# Side-chain changes in an antibody Fv against CutA

The target is the bacterial divalent-cation tolerance protein CutA.

Target sequence: MSGEIIVLVTSANGDEASKIAEALVRERLAACVNIISDVESVYRWEGKVARDREMLLVIKTTADRYSELEQRIHKLHSYSTPEVVAIPIQQGSANYLTWLRESVER

Starting Fv, numbered sequentially along each chain: VH: DVQLQESGPGLVKPSQSLSLTCSVTGYSITGAYYWSWIRQFPGNKLEWMGYIDFDGDTEFNPSLKSRFSITRDTSKNQFFLKLNSVTTEDTATYYCTRQHVRQLFIGFWGQGTSVTVSS VL: DIQLTQTTSSLSASLGDRVTISCRASQDVSDKLNWYQQKPDGTVKLLIYYADRLHSGVPSRFTASGSGRDYSLAISNLEQEDIATYFCQQANSKPWTFGGGTKLEIK

Backbone model:
């Protein structure tokens, strides 16, 4: 089932986050990307707890564009295993959701 | 902005120990990075010497055997190279570098410091 | 250890030329091959990572390609600032190793 989704991506720095965001919107793979700076990430790496300062991208798109969007992010992302996860939008204002879907139409 | 700056003596006598400091500004050395030493011999050959990670664990190039150690002082945001029993073959330019644990490339290099081992 | 061979140790070219620098690994490095620029003053910067990806702030006249064991860096429209030594580096297995470098001079 196709629907509106939010895709969450973390990235190493602002230049990378901007590069990804601009490419996704220009290529109509995303309607909008919010870039949140100064995200503190805590995660396990090689059996140890790591702390990181990252950027968070909040990407609005549709489920039918997800596969192409993910492939594009992997080509632009500097991490060997980038975080790319999707969450369905359960509800939203009708005019906004219409604009979202139209923004990612081919 | 993140900066890495090497410091230490430029001249060391054979059989003594070489000690170098990398001073890091703009980011904590407890962040998710490998903090490395790389040296460049006369004739341009580069050698990765090893790293100390965000948790203080180390990994060294097997070629350096037991002469080499890396330590850190998180309160000064510095990490250190110590190379024992130096010879003229240890004459090189020494770089400190930073590589994110989730990346497979070296993102930042210090400016390099020249070390000559001579009587 | 994985050996990286840059068979050309120096190149001389004119402003505006295109040059290509080769790097061959002793075994497959699975596109984990990076390129660095070392200026005459000794400063080192990342140019290309993962075989063909341009690092932020690097001019688009730098390109790279390759796979498996064979990789290359190309510089188009050579400028005076491109005078440097270029090193390939593999990150497929430790210890990380570097090519011997290719020195570019502009006549």
């Amino acid at each position: 089932m196709s629907g509106e989704i939010i895709v969450l991506v973390t990235s190493a720095n602002g230049d990378e986050a901007s590069k990804i965001a601009e490419a996704l919107v220009r290529e109509r793979l995303a309607a909008c990307v919010n870039i949140i700076s100064d995200v503190e990430s805590v995660y396990r790496w090689e059996g140890k707890v790591a702390r990181d300062r990252e950027m968070l991208l909040v990407i609005k798109t549709t489920a039918d564009r997800y596969s192409e969007l993910e492939q594009r992010i992997h080509k632009l992302h500097s991490y060997s295993t980038p975080e790319v996860v999707a969450i369905p939008i359960q509800q939203g204002s009708a005019n906004y959701l219409t604009w979202l879907r139209e923004s990612v139409e081919r | 902005d993140v900066q890495l700056q090497e410091s230490g003596p430029g001249l060391v006598k054979p059989s003594q120990s070489l000690s170098l400091t990398c001073s890091v500004t703009g980011y904590s050395i407890t962040g998710a990075y490998y903090w490395s030493w790389i040296r460049q011999f006369p004739g341009n050959k580069l050698e990765w010497m090893g790293y100390i990670d965000f948790d203080g664990d180390t990994e060294f190039n097997p070629s350096l055997k037991s002469r080499f150690s890396i330590t850190r002082d998180t309160s000064k945001n510095q990490f250190f190279l110590k190379l024992n029993s130096v010879t003229t073959e240890d004459t090189a330019t020494y770089y400190c570098t930073r590589q994110h644990v989730r990346q497979l490339f070296i993102g930042f290099w210090g400016q390099g410091t020249s070390v000559t081992v001579s009587s | 250890d994985i050996q990286l061979t840059q068979t050309t140790s120096s190149l001389s070219a004119s402003l505006g030329d295109r040059v290509t620098i080769s790097c061959r690994a002793s075994q497959d490095v699975s596109d984990k091959l990076n390129w660095y620029q070392q200026k005459p003053d000794g400063t080192v910067k990342l140019l290309i990572y993962y075989a063909d990806r341009l690092h932020s702030g690097v001019p688009s006249r730098f390109t790279a390609s390759g796979s498996g064991r064979d990789y290359s860096l190309a510089i188009s429209n050579l400028e005076q600032e491109d005078i440097a030594t270029y090193f390939c580096q593999q990150a497929n297995s430790k210890p990380w190793t570097f090519g011997g470098g290719t020195k570019l001079e502009i006549k």

All structures and binding effects described here are predicted, not measured.

## Trial 1: heavy R102K / light R53N

Heavy R102, in CDR-H3, lies against target Y43, W45 and Y79, salt-bridges E54 and pairs backbones with S80. Light R53, in CDR-L2, hydrogen-bonds to the target backbone at H74 and H77 and touches K75.

All told, the variant is predicted to bind more strongly than the starting design and becomes the incumbent. Lysine keeps arginine's contacts and adds a backbone hydrogen bond with target S80. Asparagine only grazes the target, but light D52 now salt-bridges K75, perhaps helped by the removal of a nearby positive charge.

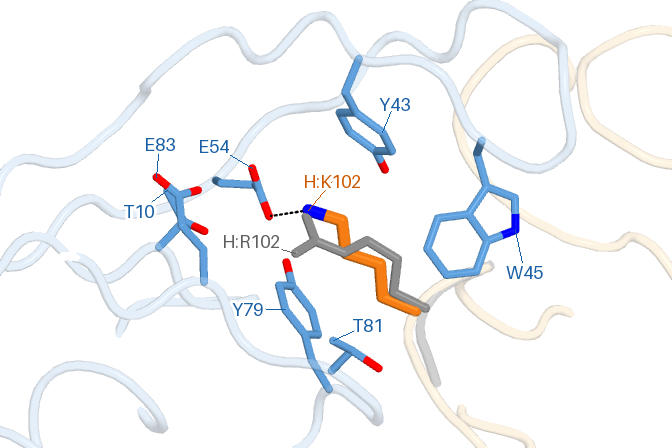
Heavy R102K near target Y43, W45, E54 and Y79, with the old side chain gray, the new one orange and target residues blue. Only one of the repeated predictions is pictured each time, with dashes for its possible hydrogen bonds; some don't hold up in repeat predictions, and the text doesn't count them.

## Trial 2: light Y50L/D52Q

Light Y50 rests on target S78 and hydrogen-bonds to its backbone, while light D52 pairs with K75.

Predicted recognition is far poorer than in the incumbent. Leucine still touches S78, but the hydrogen bond and salt bridge are gone, and either loss could be responsible.

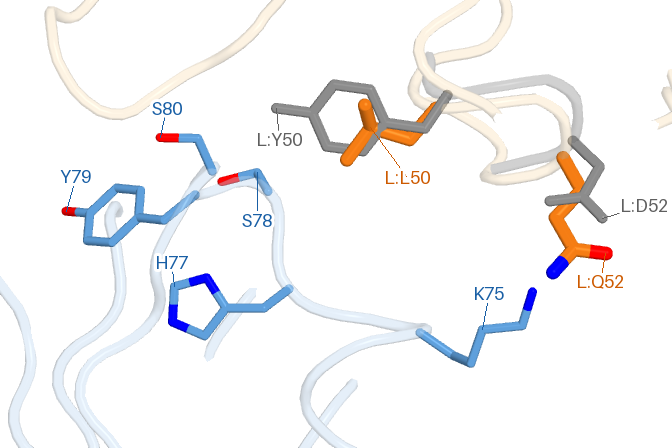
Light Y50L/D52Q near target K75 and S78.

## Trial 3: heavy L104D / light Y50F

Heavy L104 sits against target S80, and light Y50 bonds to neighboring S78.

With these changes, the modelled grip is worse. Aspartate scarcely reaches S80, and phenylalanine, lacking the hydroxyl, holds no steady contact. A new hydrogen bond from light N53 to the target K75 backbone apparently cannot compensate.

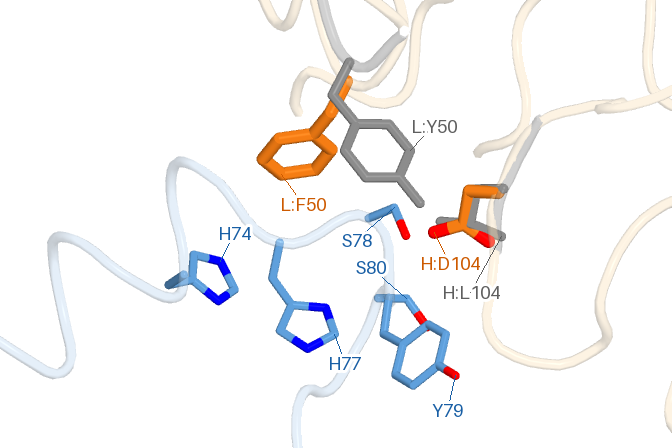
Heavy L104D and light Y50F near target S78 and S80.

## Trial 4: heavy D55E/D57F

Both CDR-H2 aspartates meet target K48, D55 by packing and D57 through a salt bridge.

Neither variant nor incumbent is clearly the better predicted binder, so the incumbent stays. Both new residues lie against K48, and glutamate hydrogen-bonds to the target V49 backbone, which may offset the lost bridge.

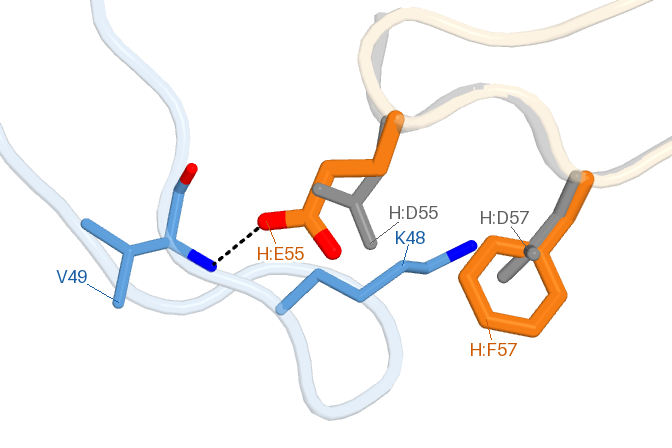
Heavy D55E/D57F beside target K48 and V49.

## Trial 5: heavy D53E / light S56H

Heavy D53 salt-bridges target K48 while sitting near the like-charged E46. Light S56 hydrogen-bonds to target D15.

With these changes in place, the binder is expected to underperform the incumbent. Those interactions persist and heavy D55 gains a bridge to K48, so the contacts do not explain the decline.

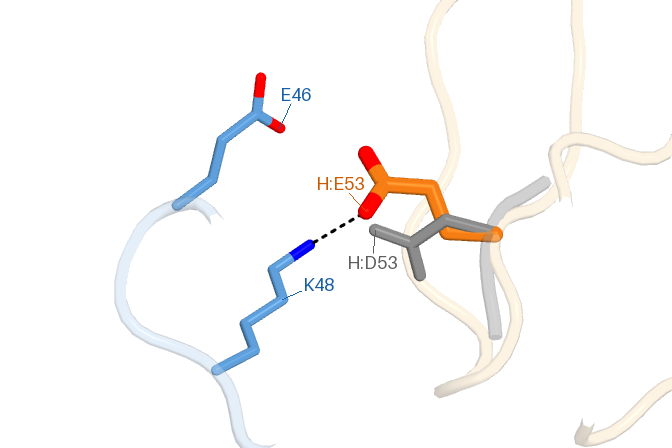
Heavy D53E near target E46 and K48.

## Trial 6: heavy Q103N / light Y49I

Heavy Q103 hydrogen-bonds to target S78 and lies along Y79. Light Y49, a framework residue, also presses on S78.

All told, predicted binding is far weaker, and no reliable pose emerges. Shortening the amide side chain and removing the ring may both undermine the hold on S78.

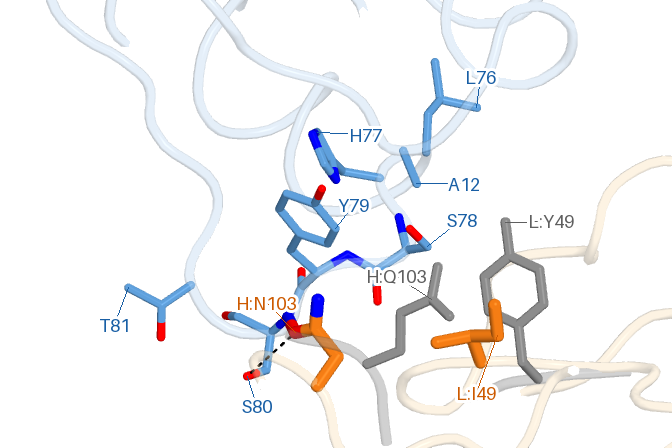
Heavy Q103N and light Y49I near target S78 and Y79.

## Trial 7: light Y50S/D52T

These CDR-L2 residues hold the target S78 backbone and the K75 charge, respectively.

Computed recognition falls far below the incumbent's. Neither replacement makes steady contact, and heavy H100 loses its packing on target D52. Small hydroxyl side chains apparently cannot supply tyrosine's reach or aspartate's charge.

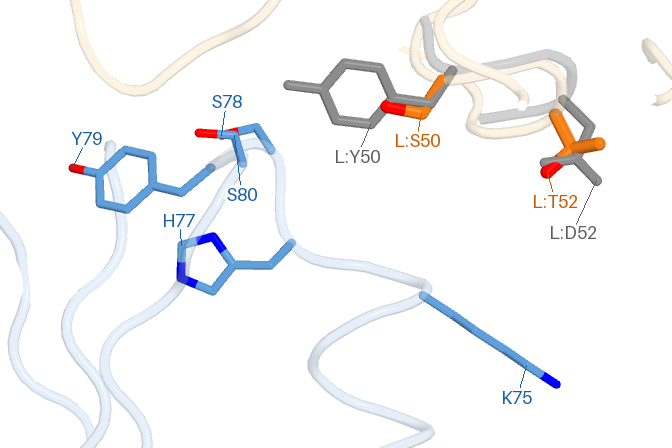
Light Y50S/D52T near target K75 and S78.

## Trial 8: heavy K102T / light Y49V

Heavy K102 runs past target Y43, W45 and Y79 to pair with E54, and light Y49 covers S78.

The predicted grip is far worse, with no dependable pose. Threonine lacks lysine's length and charge, a plausible cause, though valine's missing ring may contribute.

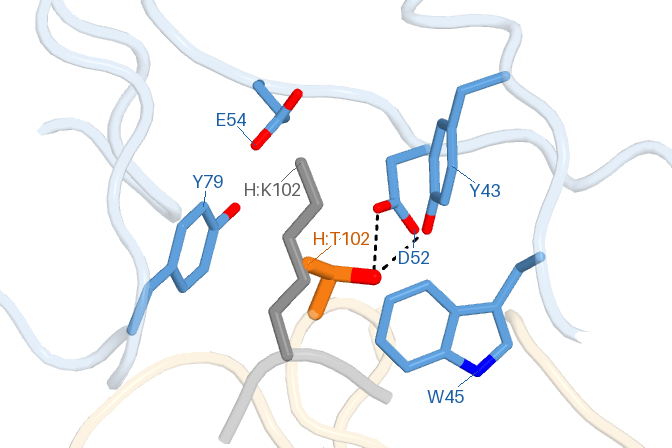
Heavy K102T near target Y43, W45, E54 and Y79.

## Trial 9: light Y50W/S56M

Light Y50 and S56 hydrogen-bond to the target S78 backbone and D15, respectively.

Of the two designs, the incumbent is by far the better predicted binder. The variant's placement is uncertain, but both changes remove a bonding hydroxyl and add bulk that may not fit.

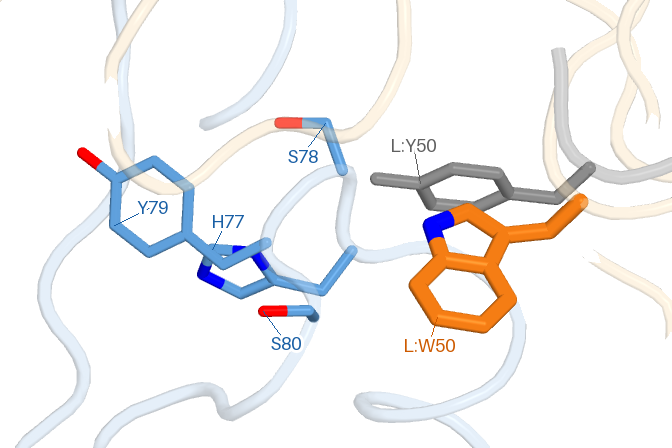
Light Y50W near target S78, Y79 and S80.

## Trial 10: heavy K102I / light L54Y

Heavy K102 bridges to target E54 amid the aromatic residues, whereas light L54 only brushes target K19.

The variant is predicted to underperform badly and has no trustworthy pose. Echoing trial 8, this suggests that a short, branched, uncharged residue cannot replace the lysine, although the tyrosine's effect is unknown.

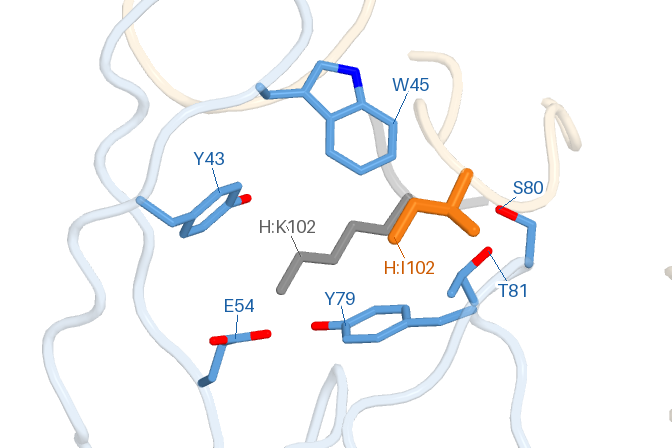
Heavy K102I laid onto the incumbent's pose, near target Y43, W45 and E54.

## Trial 11: heavy F54L/H100D

Heavy F54 lies against target W45, K48 and A50. Heavy H100 hydrogen-bonds to target D52 and touches Y79.

All told, the variant is expected to bind far more weakly, and it settles into no clear pose. Aspartate would face the like-charged target D52, while leucine gives up a flat packing surface.

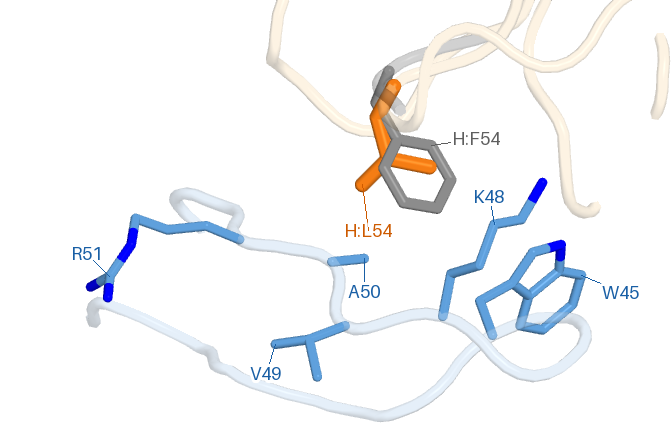
Heavy F54L laid onto the incumbent's pose, near target W45, K48 and A50.

## Trial 12: heavy Q103M / light N53R

Heavy Q103 bonds to target S78, while light N53 skims K75 and L76.

Predicted recognition is far poorer, and the pose is unresolved. Methionine cannot reproduce the amide's hydrogen bonding, and arginine returns a positive charge to the vicinity of K75. Both may matter.

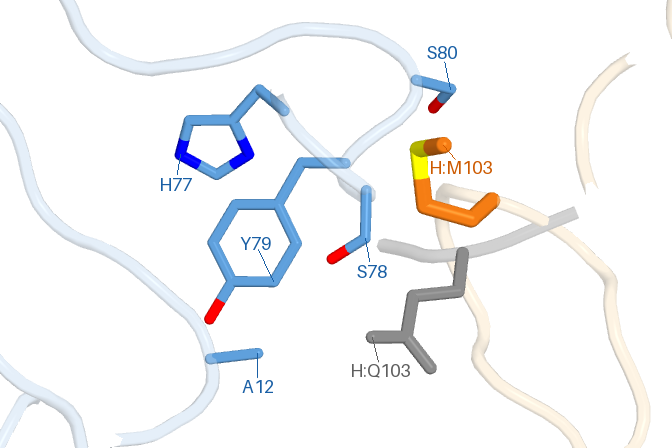
Heavy Q103M laid onto the incumbent's pose, near target S78 and Y79.

## Trial 13: heavy Y27F/D53T

Heavy Y27, in CDR-H1, barely reaches target R51, D52 and R53. Heavy D53 sits between attraction to target K48 and repulsion from E46.

The modelled grip is about the same, and the incumbent stays. Neither new residue keeps steady contact, but heavy D55 picks up a bridge to K48, probably covering for D53.

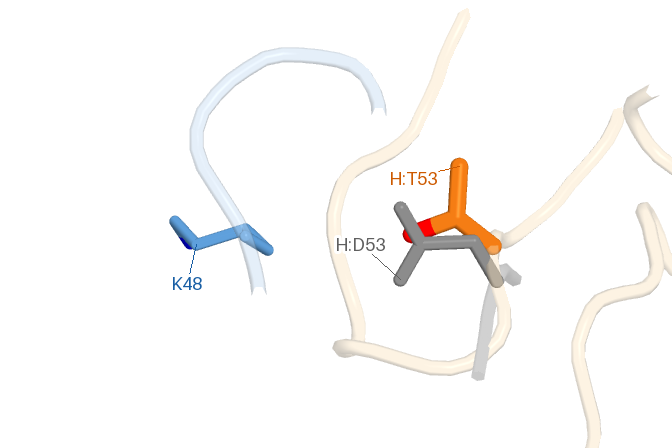
Heavy D53T beside target K48.

## Trial 14: heavy Y27V/D55A

Heavy Y27 is marginal to the interface, and heavy D55 leans on target K48 without a salt bridge.

Of the two designs, the variant is the better predicted binder and becomes the incumbent. Valine has no steady contact, alanine still touches K48, and heavy F54 gains contact with target V49. Thinning a crowded acidic cluster may help, but the changes are not tested separately.

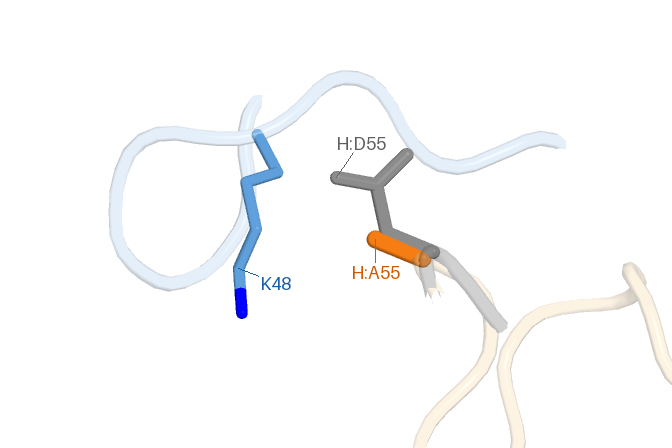
Heavy D55A beside target K48.

## Trial 15: heavy F54L / light Y49H

Heavy F54 now spans target W45, K48, V49 and A50. Light Y49 rests on target S78 and, in this incumbent, hydrogen-bonds to K19.

The variant is computed to underperform the incumbent. Leucine keeps only W45 and A50, and histidine only S78. Heavy A32 loses its backbone bond to target R51 and heavy K102 loses W45, while light Y50 and N53 gain contacts, suggesting an unfavorable shift away from the heavy chain.

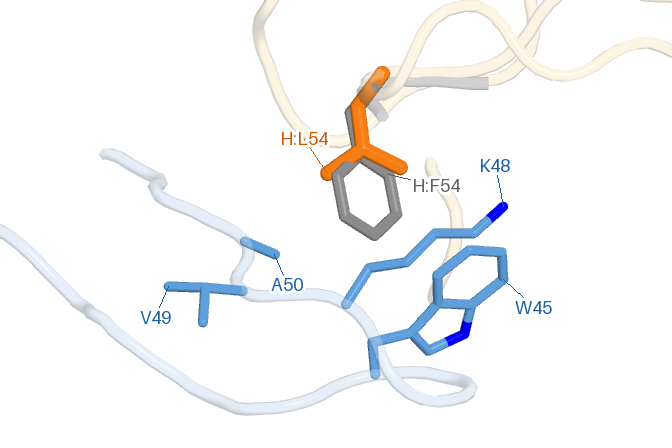
Heavy F54L near target W45, K48, V49 and A50.

## Trial 16: light Y49R/Y50E

Both tyrosines lie against target S78, with Y49 bonding to K19 and Y50 to the S78 backbone.

All told, predicted binding is little different, and the incumbent stays. Glutamate hardly touches the target, but arginine retains S78 and hydrogen-bonds to the L76 and H77 backbone, plausibly making up the loss.

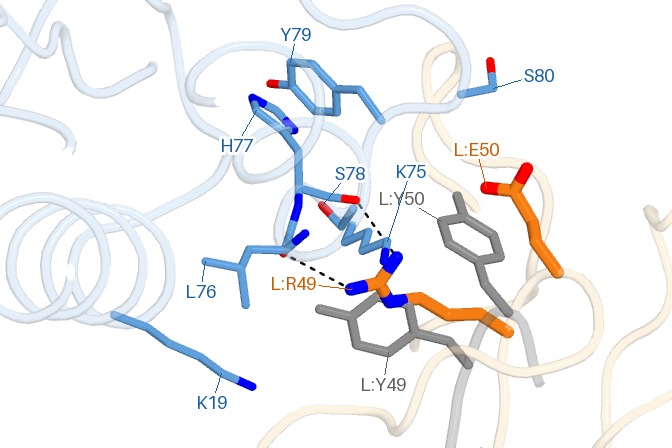
Light Y49R/Y50E near target L76, H77 and S78.

## Trial 17: heavy G31R / light Y49F

Heavy G31, in CDR-H1, just grazes target R51. Light Y49 contacts target S78 and K19.

Predicted recognition improves, making this variant the incumbent. Arginine salt-bridges target E40 and lies along R51, despite the like-charged R53 nearby. Phenylalanine keeps S78 but drops the K19 bond. The new bridge is the likelier source of the gain, though it is not isolated.

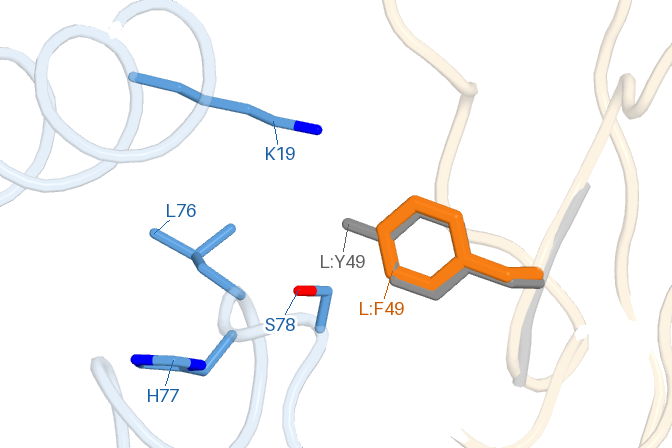
Light Y49F near target K19 and S78.

## Trial 18: heavy K102R / light N53R

These changes reverse trial 1. Heavy K102 engages the target's aromatic residues, E54 and S80, while light N53 barely meets K75 and L76.

The predicted grip is worse. Heavy R102 loses the extra backbone bond with target S80. Light R53 bonds to the target backbone at H74, K75 and H77 but brings its charge close to K75, which may outweigh those bonds.

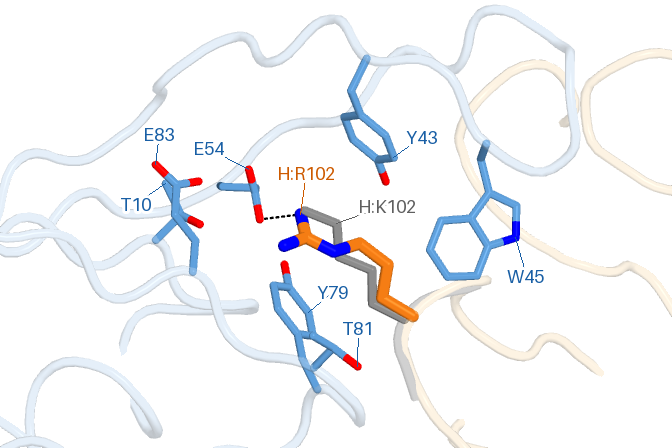
Heavy K102R near target Y43, W45, E54 and Y79.

## The resulting design

The best design comes from trial 17 and carries heavy Y27V/G31R/D55A/R102K and light Y49F/R53N. It is predicted to bind far better than the starting Fv, with a confidently modelled interface.

Final sequences: VH: DVQLQESGPGLVKPSQSLSLTCSVTGVSITRAYYWSWIRQFPGNKLEWMGYIDFAGDTEFNPSLKSRFSITRDTSKNQFFLKLNSVTTEDTATYYCTRQHVKQLFIGFWGQGTSVTVSS VL: DIQLTQTTSSLSASLGDRVTISCRASQDVSDKLNWYQQKPDGTVKLLIFYADNLHSGVPSRFTASGSGRDYSLAISNLEQEDIATYFCQQANSKPWTFGGGTKLEIK

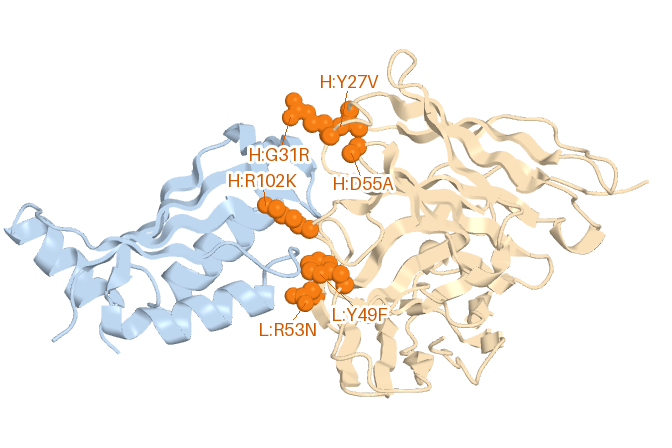
The final complex, with the target pale blue, the binder pale orange and changed side chains as orange spheres.

## What the predictions favor against CutA

Because every trial pairs changes, preferences at single positions are inferences. CDR-H3 appears to carry the interface. The predictions favor a long, positive side chain at heavy 102, lysine in the best design, to pass target Y43, W45 and Y79 and reach E54. They also favor heavy H100 against target D52, Q103 against S78 and L104 against S80.

Elsewhere on the heavy chain, they favor phenylalanine at 54 over target W45 and A50, and arginine at 31 toward E40. Target K48 does not seem to need every nearby acid, and alanine suits heavy 55.

On the light chain, they favor phenylalanine at 49 and tyrosine at 50 around target S78, aspartate at 52 for K75, neutral asparagine at 53 and serine at 56 for D15. Losing light Y50 is tolerated only alongside light Y49R.

The changes to avoid are short, branched residues at heavy 102 or light 49, acids at heavy 100 or 104, replacement of heavy Q103, and a positive light 53 beside target K75.